The target is a glycosyltransferase family 1 protein from Moorena, possibly a single domain of it: MINCCITGPRTVKPEHIRIIQNKLSSVSPDTWHIGDAPGVDTIALHFLEKKDRVTTYHVTGEERWHFAERSTRMIKNCMKNPGEYKLLAFPNKPCPEGVQPKPTFYGSGSGTWGTIALCKYYGFDIDITFLEKNPLPEWLSKPTYEQLSLF

The starting binder is a nanobody (VHH), numbered sequentially along the chain: DVQLVESGGGLVQPGGSLRLSCAASGFTFSYDTMGWFRQAPGKEREFIGAINPPGTRKFYAISEKGRFTISRDNSKNTLYLQMNSLRPEDTAVYYCAKYQGNSIYRAESYDYWGQGTLVTVSS

In silico complex, binder last:
């Protein structure tokens, strides 16, 4: 069983919509877990409207901590299902300084990167599709291939 | 340079116990899901179990049925496999591996491997 969360920015340029849709069509998880924000969340909800087992997670208020709570609740509820966990992420900005895997949600103003970091902490398969090309943080960067497993 | 070094293998009698260790270096161990596999002569590599970065979720092959326990100590960069009630069919080379993604149960989803430690279960 494969359980998939989605995250991305609240503002999406029209030319990026097809990139998001193509990625969503390239995977077939058993469950989908999506927030209620404009942008990537809304595009994904519309694209997946005819799919079974889609759970939408709503914010309970308008303060910044409400969005962190919603994203945390989505991730933790996803993990209540048996099987493996995947995150499809569509960042359009580089990872803010200080954002790294920890048990508490922290995005330094980026809900997308906060979600990525929290999912990495829990061991989700992180599948990143950049809407704007940016470097990965070190905690997602693969070691260089010159670093062989034998030494 | 990513390095994984297994230890703790050896000869053990049926019904015995053995604890394997995997020392990790060259990456931030606490950020990665880690797995154990084994390979008996003439067989394909077989998934034993995996453990997520904080150690809060553990995955086991159905065939193990509670005889094996995976654990990790992130402060020591070490992965463990406790094996109890050992049987001759557990004889294999045991490998630790670093998970890259896709499917936790498949060897192809692991990008770095140790050289292995031999476990022999025999009278």
């Amino acid at each position: 069983m494969i359980n998939c969360c989605i995250t991305g920015p609240r503002t999406v340029k029209p030319e990026h919509i097809r990139i998001i849709q193509n990625k969503l069509s390239s995977v077939s998880p058993d469950t989908w877990h999506i927030g209620d924000a404009p942008g990537v969340d809304t595009i994904a909800l519309h694209f997946l409207e005819k799919k079974d087992r889609v759970t939408t997670y709503h914010v309970t208020g308008e303060e910044r901590w409400h969005f962190a709570e919603r994203s945390t609740r989505m991730i933790k509820n996803c993990m209540k299902n048996p099987g493996e966990y995947k995150l499809l992420a569509f960042p359009n900005k580089p990872c803010p300084e200080g954002v790294q895997p920890k048990p508490t949600f922290y995005g330094s103003g980026s809900g997308t990167w906060g979600t990525i970091a929290l999912c990495k902490y829990y061991g989700f398969d992180i599948d990143i599709t950049f809407l704007e090309k940016n470097p990965l943080p070190e905690w997602l960067s693969k070691p260089t291939y010159e670093q062989l497993s034998l030494f | 340079d990513v390095q994984l070094v297994e230890s703790g293998g050896g000869l053990v009698q049926p019904g015995g116990s053995l604890r394997l260790s995997c020392a990790a270096s060259g990456f931030t161990f606490s950020y990665d899901t880690m797995g154990w596999f084994r390979q008996a002569p003439g067989k394909e590599r077989e998934f034993i179990g995996a453990i997520n970065p904080p150690g809060t979720r553990k995955f086991y092959a159905i065939s193990e049925k509670g005889r094996f326990t995976i654990s990790r100590d992130n402060s020591k960069n070490t992965l463990y496999l406790q094996m109890n009630s050992l049987r001759p069919e557990d004889t294999a080379v045991y490998y630790c591996a670093k998970y890259q993604g896709n499917s936790i149960y498949r060897a192809e989803s692991y990008d770095y491997w140790g050289q292995g430690t031999l476990v022999t279960v025999s009278s």

All structures and binding effects described here are inferred by computation, and none has been measured.

The binder's T33, in CDR1, only grazes the target's G123. What does T33V do?

Computed binding goes down sharply, and the variant cannot be placed on the target with confidence. Valine is about the size of threonine but has a methyl group in place of the hydroxyl. That hydroxyl may support the binder's own loop structure, since the faint target contact does not explain the loss. The starting design remains the baseline, the best design so far.

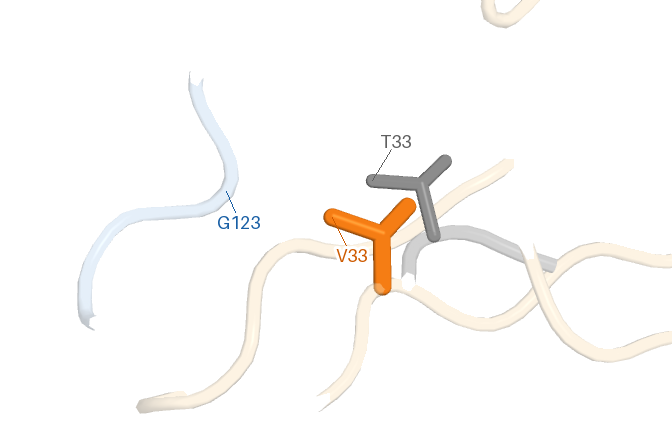
T33V is shown near the target's G123, with the old side chain in gray, the new one in orange and the target in blue. These views use one predicted model apiece and draw its polar contacts as dashes; the text counts only contacts that most of the models share.

Also in CDR1, Y31 rests against the target's P101 and W139 and makes a backbone hydrogen bond to its K120. How does Y31D fare?

It is strongly disfavored by the calculation, which finds no reliable binding arrangement. An aromatic ring suits the broad, nonpolar faces of proline and tryptophan, and a short, charged aspartate probably cannot cover them.

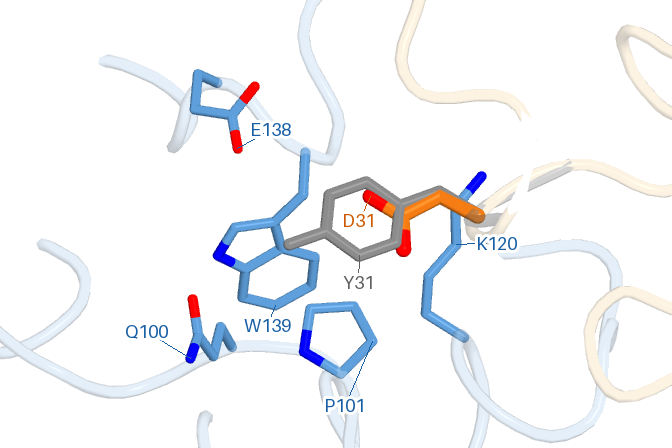
Y31D is laid onto the baseline pose beside target residues P101, K120 and W139.

In CDR3, Y99 both packs against the target's D125 and hydrogen-bonds to it. What follows from Y99R?

The result is a large predicted loss, with the binder's position left uncertain. Arginine could in principle form a salt bridge with aspartate, but an opposite charge apparently does not replace a rigid ring that holds a hydroxyl in place.

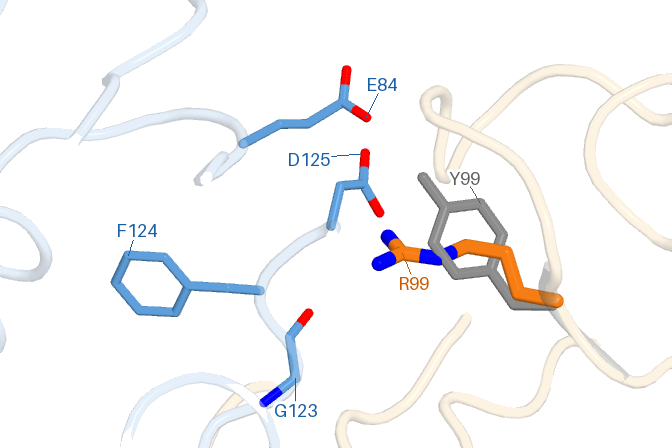
Y99R is overlaid on the baseline pose near target residues E84, G123, F124 and D125.

What if the binder's Y31, with its ring against the target's P101 and W139, takes a positive charge through Y31K?

This variant is far inferior by the score, and no dependable model of the complex emerges. Lysine might be repelled by the target's K120, but both charges have now done badly here, so loss of the aromatic packing is the simpler inference.

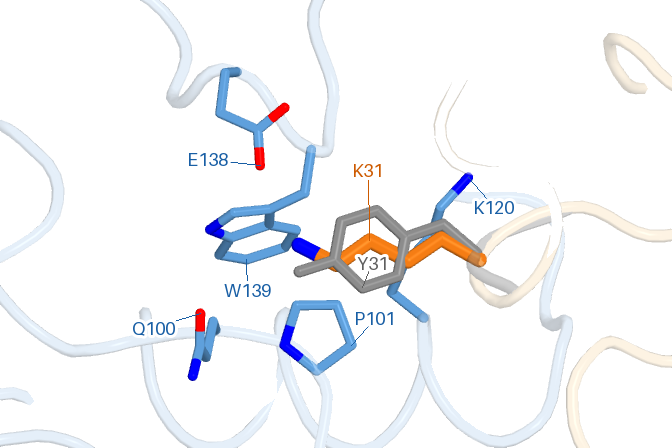
Y31K is superimposed on the baseline pose with target residues P101, K120, E138 and W139.

Y112, at the end of CDR3, lies against the target's Q147. What is the effect of Y112N?

Computed binding is about the same, and the baseline keeps Y112. The asparagine makes no lasting target contact, and the binder shifts position. The packing against Q147 therefore seems to contribute little, or the shift makes up for it.

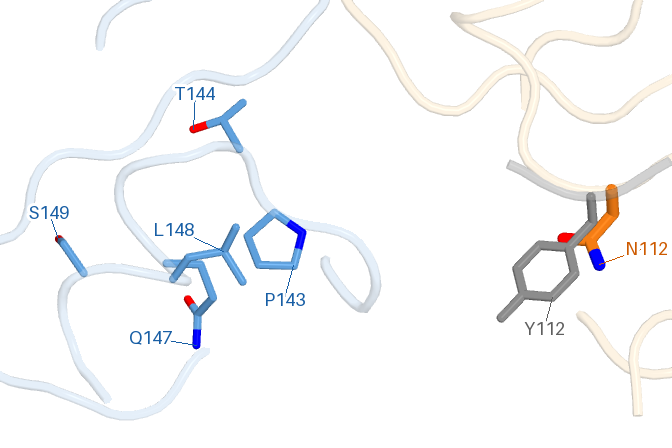
Y112N appears with target residues P143, T144, Q147, L148 and S149.

In CDR2, R57 hydrogen-bonds to the target's Y85 and packs against it. How does R57K, which preserves the charge, compare?

It brings a large predicted gain and becomes the new baseline. K57 retains both interactions with Y85, adds a hydrogen bond to the backbone of the target's M79 and packs against that residue too. Lysine's compact tip may fit this spot better than arginine's broad guanidinium group.

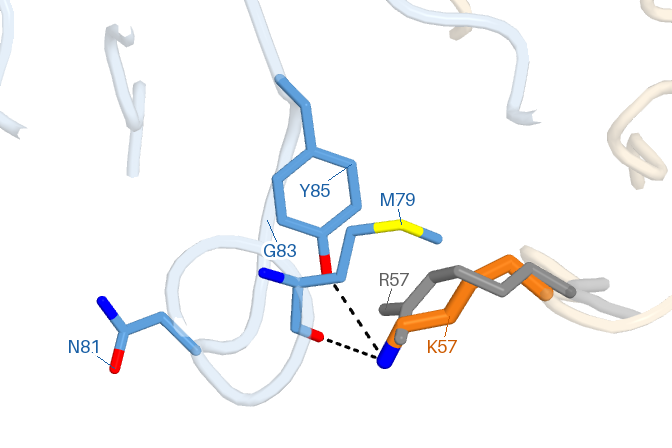
R57K is drawn among target residues M79, N81, G83 and Y85.

The binder's K57 now has hydrogen bonds and packing with the target's M79 and Y85. What happens with K57I?

The predicted effect is neutral, so K57 stays. Isoleucine packs against both target residues without either hydrogen bond. This suggests that fit matters more here than charge, with nonpolar contact perhaps compensating for the missing bonds.

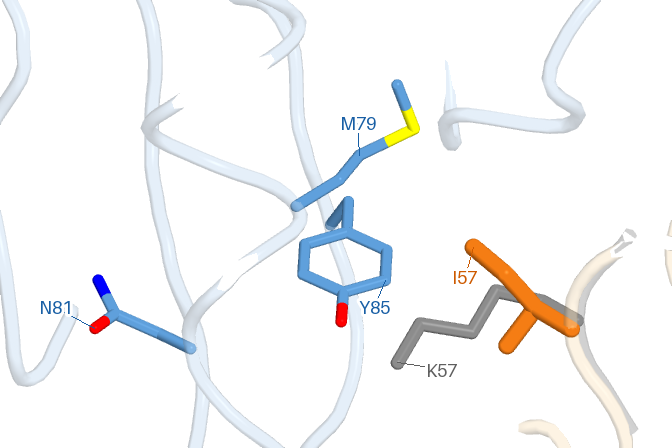
K57I is shown beside target residues M79, N81 and Y85.

The binder's Y99 meets the target's D125 through packing and a hydrogen bond. Threonine also carries a hydroxyl, so how does Y99T perform?

The predicted effect is strongly negative, and the binder has no convincing placement. Threonine's hydroxyl sits close to the backbone, probably too far back to reach D125, and its small side chain offers much less packing surface.

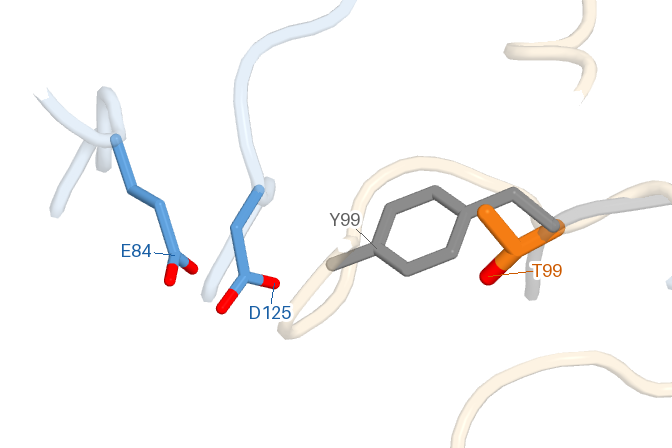
Y99T is pictured with the target's E84 and D125.

N102, in CDR3, forms a backbone hydrogen bond with the target's D125. What comes of N102Y?

The variant is level with the baseline by the score and is not carried forward. The binder moves, with Y102 keeping the backbone bond to D125 and adding one to the target's K86. Backbone bonds can survive a change of side chain, and an extra one need not improve the interface as a whole.

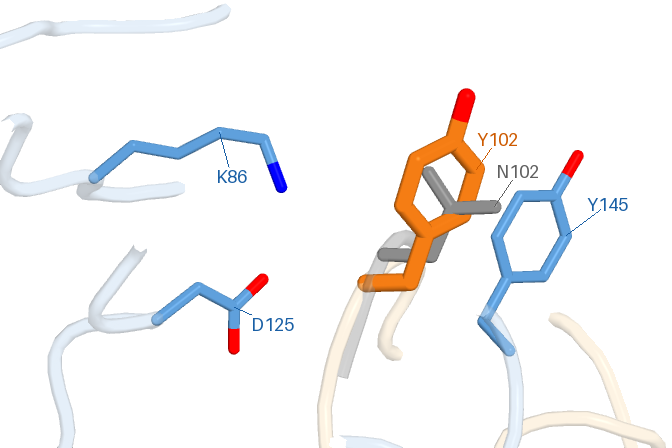
N102Y is seen alongside target residues K86, D125 and Y145.

How does the design respond when Y99K puts a flexible amine in place of the binder's ring that packs and hydrogen-bonds with the target's D125?

Computed binding drops steeply. K99 finds no stable partner on the target, and the binder's N102 loses its backbone bond to D125, packing against it instead. With arginine, threonine and lysine all disfavored, tyrosine seems to supply a particular geometry, which may also position the nearby part of CDR3.

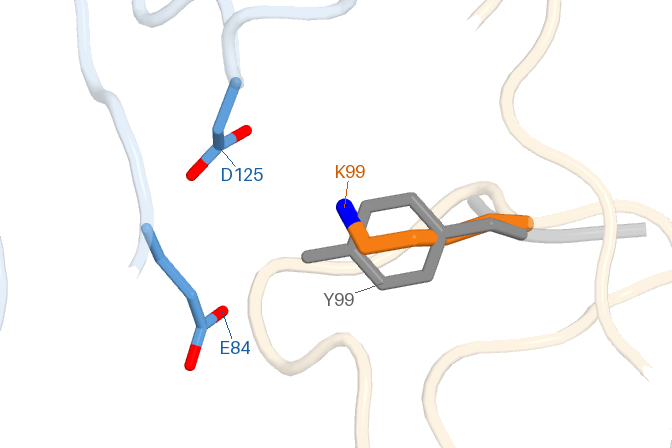
Y99K is displayed near the target's E84 and D125.

In the baseline, the binder's Q100, in CDR3, hydrogen-bonds to the target's K142. What does Q100L change?

Computed binding goes up, and Q100L joins R57K in the baseline. The binder shifts, and L100 packs against the target's P143 while the bond to K142 disappears. A hydrogen bond to a flexible lysine competes with water, so covering a nonpolar proline ring may be worth more, although the shift could also contribute.

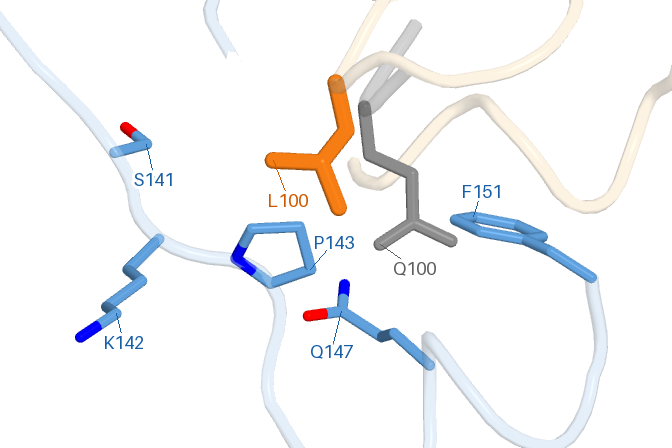
The binder's Q100L is shown with target residues S141, K142, P143, Q147 and F151.

F59, in CDR2, makes only glancing contact with the target's G83. Where does F59H leave the design?

The calculation has no real preference, and F59 is retained. Histidine brushes G83 just as lightly, which suggests that this position is too peripheral for the polarity of its ring to matter much.

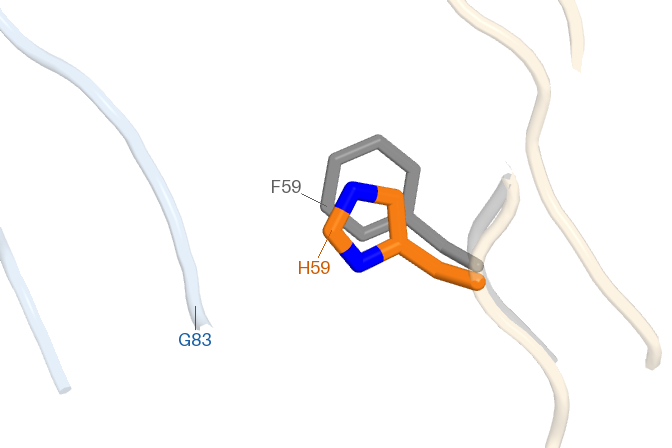
F59H is drawn next to the target's G83.

The binder's N102 still has its backbone hydrogen bond to the target's D125. What is the result of N102F?

It is heavily disfavored by the calculation, and no trustworthy binding geometry is found. Tyrosine was tolerated here, so an aromatic ring alone is an unlikely explanation. The missing hydroxyl could matter, or the shift that came with Q100L could leave less room for a ring. The two trials use different baselines and cannot separate these possibilities.

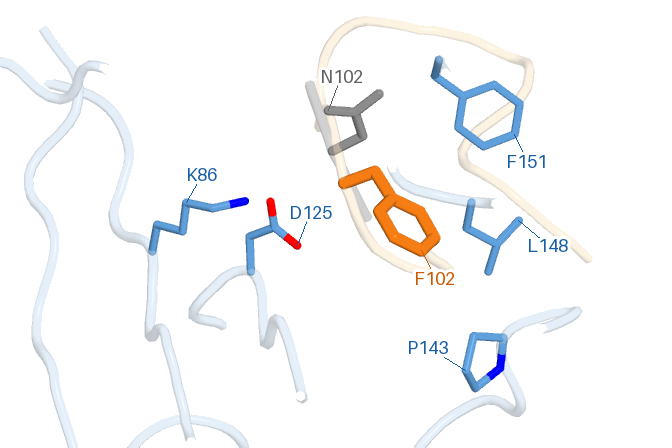
N102F appears among target residues K86, D125, P143, L148 and F151.

D32, in CDR1, forms a salt bridge with the target's K120. How does D32A turn out?

A large predicted loss follows, with no well-defined complex. Alanine has neither the charge nor the reach to pair with lysine, so the salt bridge is probably an anchor for this loop.

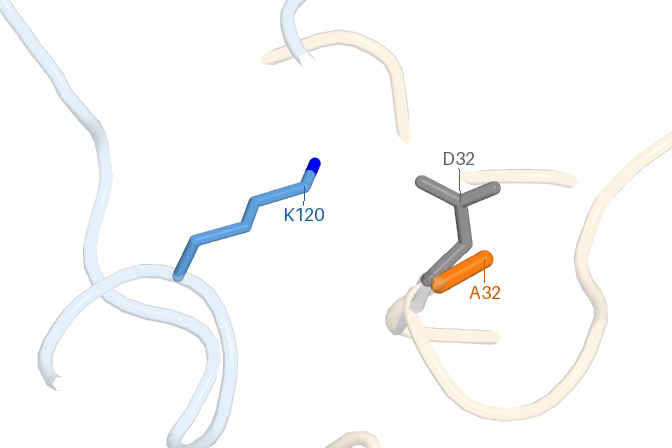
D32A is laid onto the baseline pose beside the target's K120.

In CDR2, P54 nestles against the target's Y121 and Y122. What happens when P54I substitutes another nonpolar residue?

The variant is far inferior by the score, and its position on the target is unresolved. Proline both restrains the backbone and presents a compact ring that sits well on aromatic side chains. Isoleucine may loosen the turn or crowd the tyrosines.

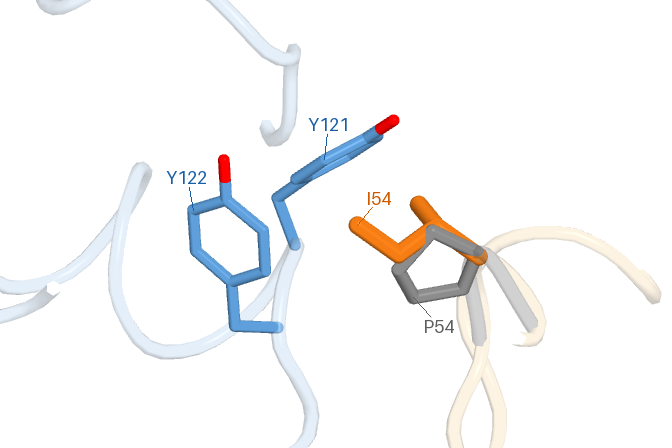
P54I is overlaid on the baseline pose with the target's Y121 and Y122.

The binder's K57 currently hydrogen-bonds to the target's M79 backbone and to Y85, against which it also packs. With L100 present, what does K57R do?

Its predicted effect is strongly negative, and the binder can no longer be placed reliably. The direction agrees with the earlier R57K trial. Since lysine and isoleucine performed alike, arginine's bulky end is a likelier obstacle than its charge.

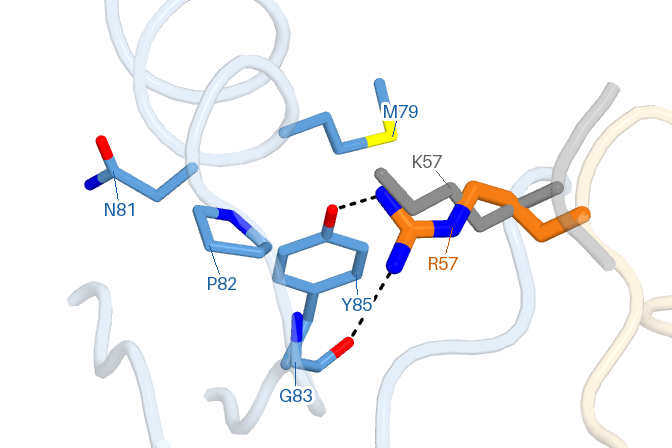
K57R is pictured among target residues M79, N81, P82, G83 and Y85.

E108, in CDR3, has no persistent contact with the target. Does E108D make a difference?

Computed binding is essentially unchanged, and the baseline keeps E108. The shorter aspartate likewise makes no consistent contact, so the mutation probably leaves the interface undisturbed.

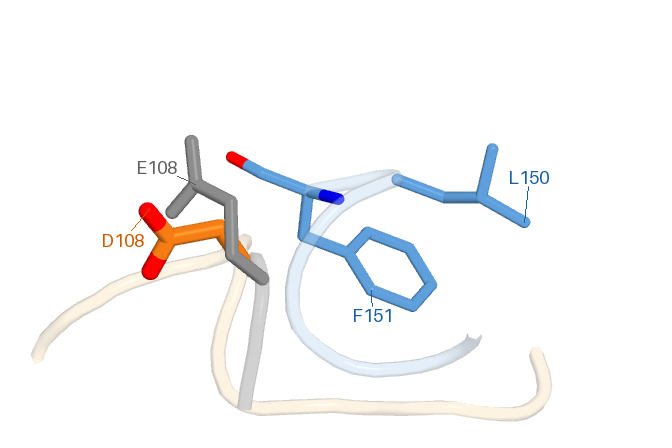
E108D is shown with target residues L150 and F151.

The best design overall carries R57K and Q100L. It is far superior to the starting design by the score, and its interface is predicted with moderate confidence.

Its sequence is: DVQLVESGGGLVQPGGSLRLSCAASGFTFSYDTMGWFRQAPGKEREFIGAINPPGTKKFYAISEKGRFTISRDNSKNTLYLQMNSLRPEDTAVYYCAKYLGNSIYRAESYDYWGQGTLVTVSS

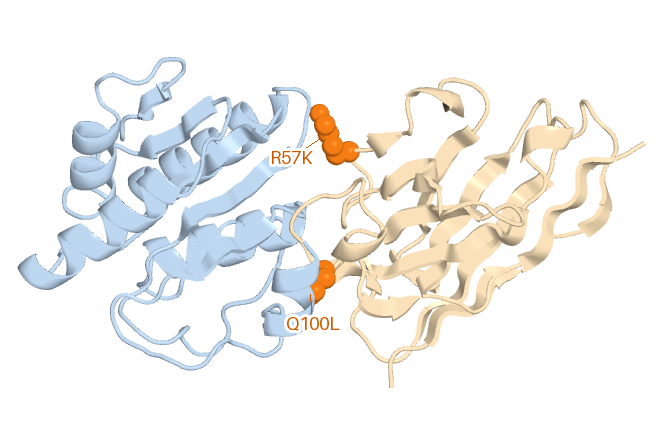
The whole final complex has the target in pale blue and the binder in pale orange, with the side chains changed by R57K and Q100L as orange spheres.

Against this target, the predictions favor a binder that engages with all three CDRs. In CDR1, they favor an aromatic Y31 against the target's P101 and W139, an acidic D32 paired with its K120, and threonine over valine at position 33. In CDR2, they favor proline at 54 against the target's Y121 and Y122, and lysine or isoleucine at 57 beside its M79 and Y85. In CDR3, they favor tyrosine at 99 for the target's D125 and a nonpolar leucine at 100 for its P143, while N102 maintains a backbone bond to D125. The binder's N52 and P53 also meet the target's Y121 to G123 stretch, and its I104 and Y105 meet the target's E84, but no trial tests their importance.

The calculations argue against charged replacements for the binder's Y31 or Y99, even with an opposite charge nearby, and against a short threonine at 99. They also disfavor removing the charge at 32, isoleucine at 54, arginine at 57 and, at least alongside L100, phenylalanine at 102. Binder positions 59, 108 and 112 accept the mutations tried, with no predicted gain.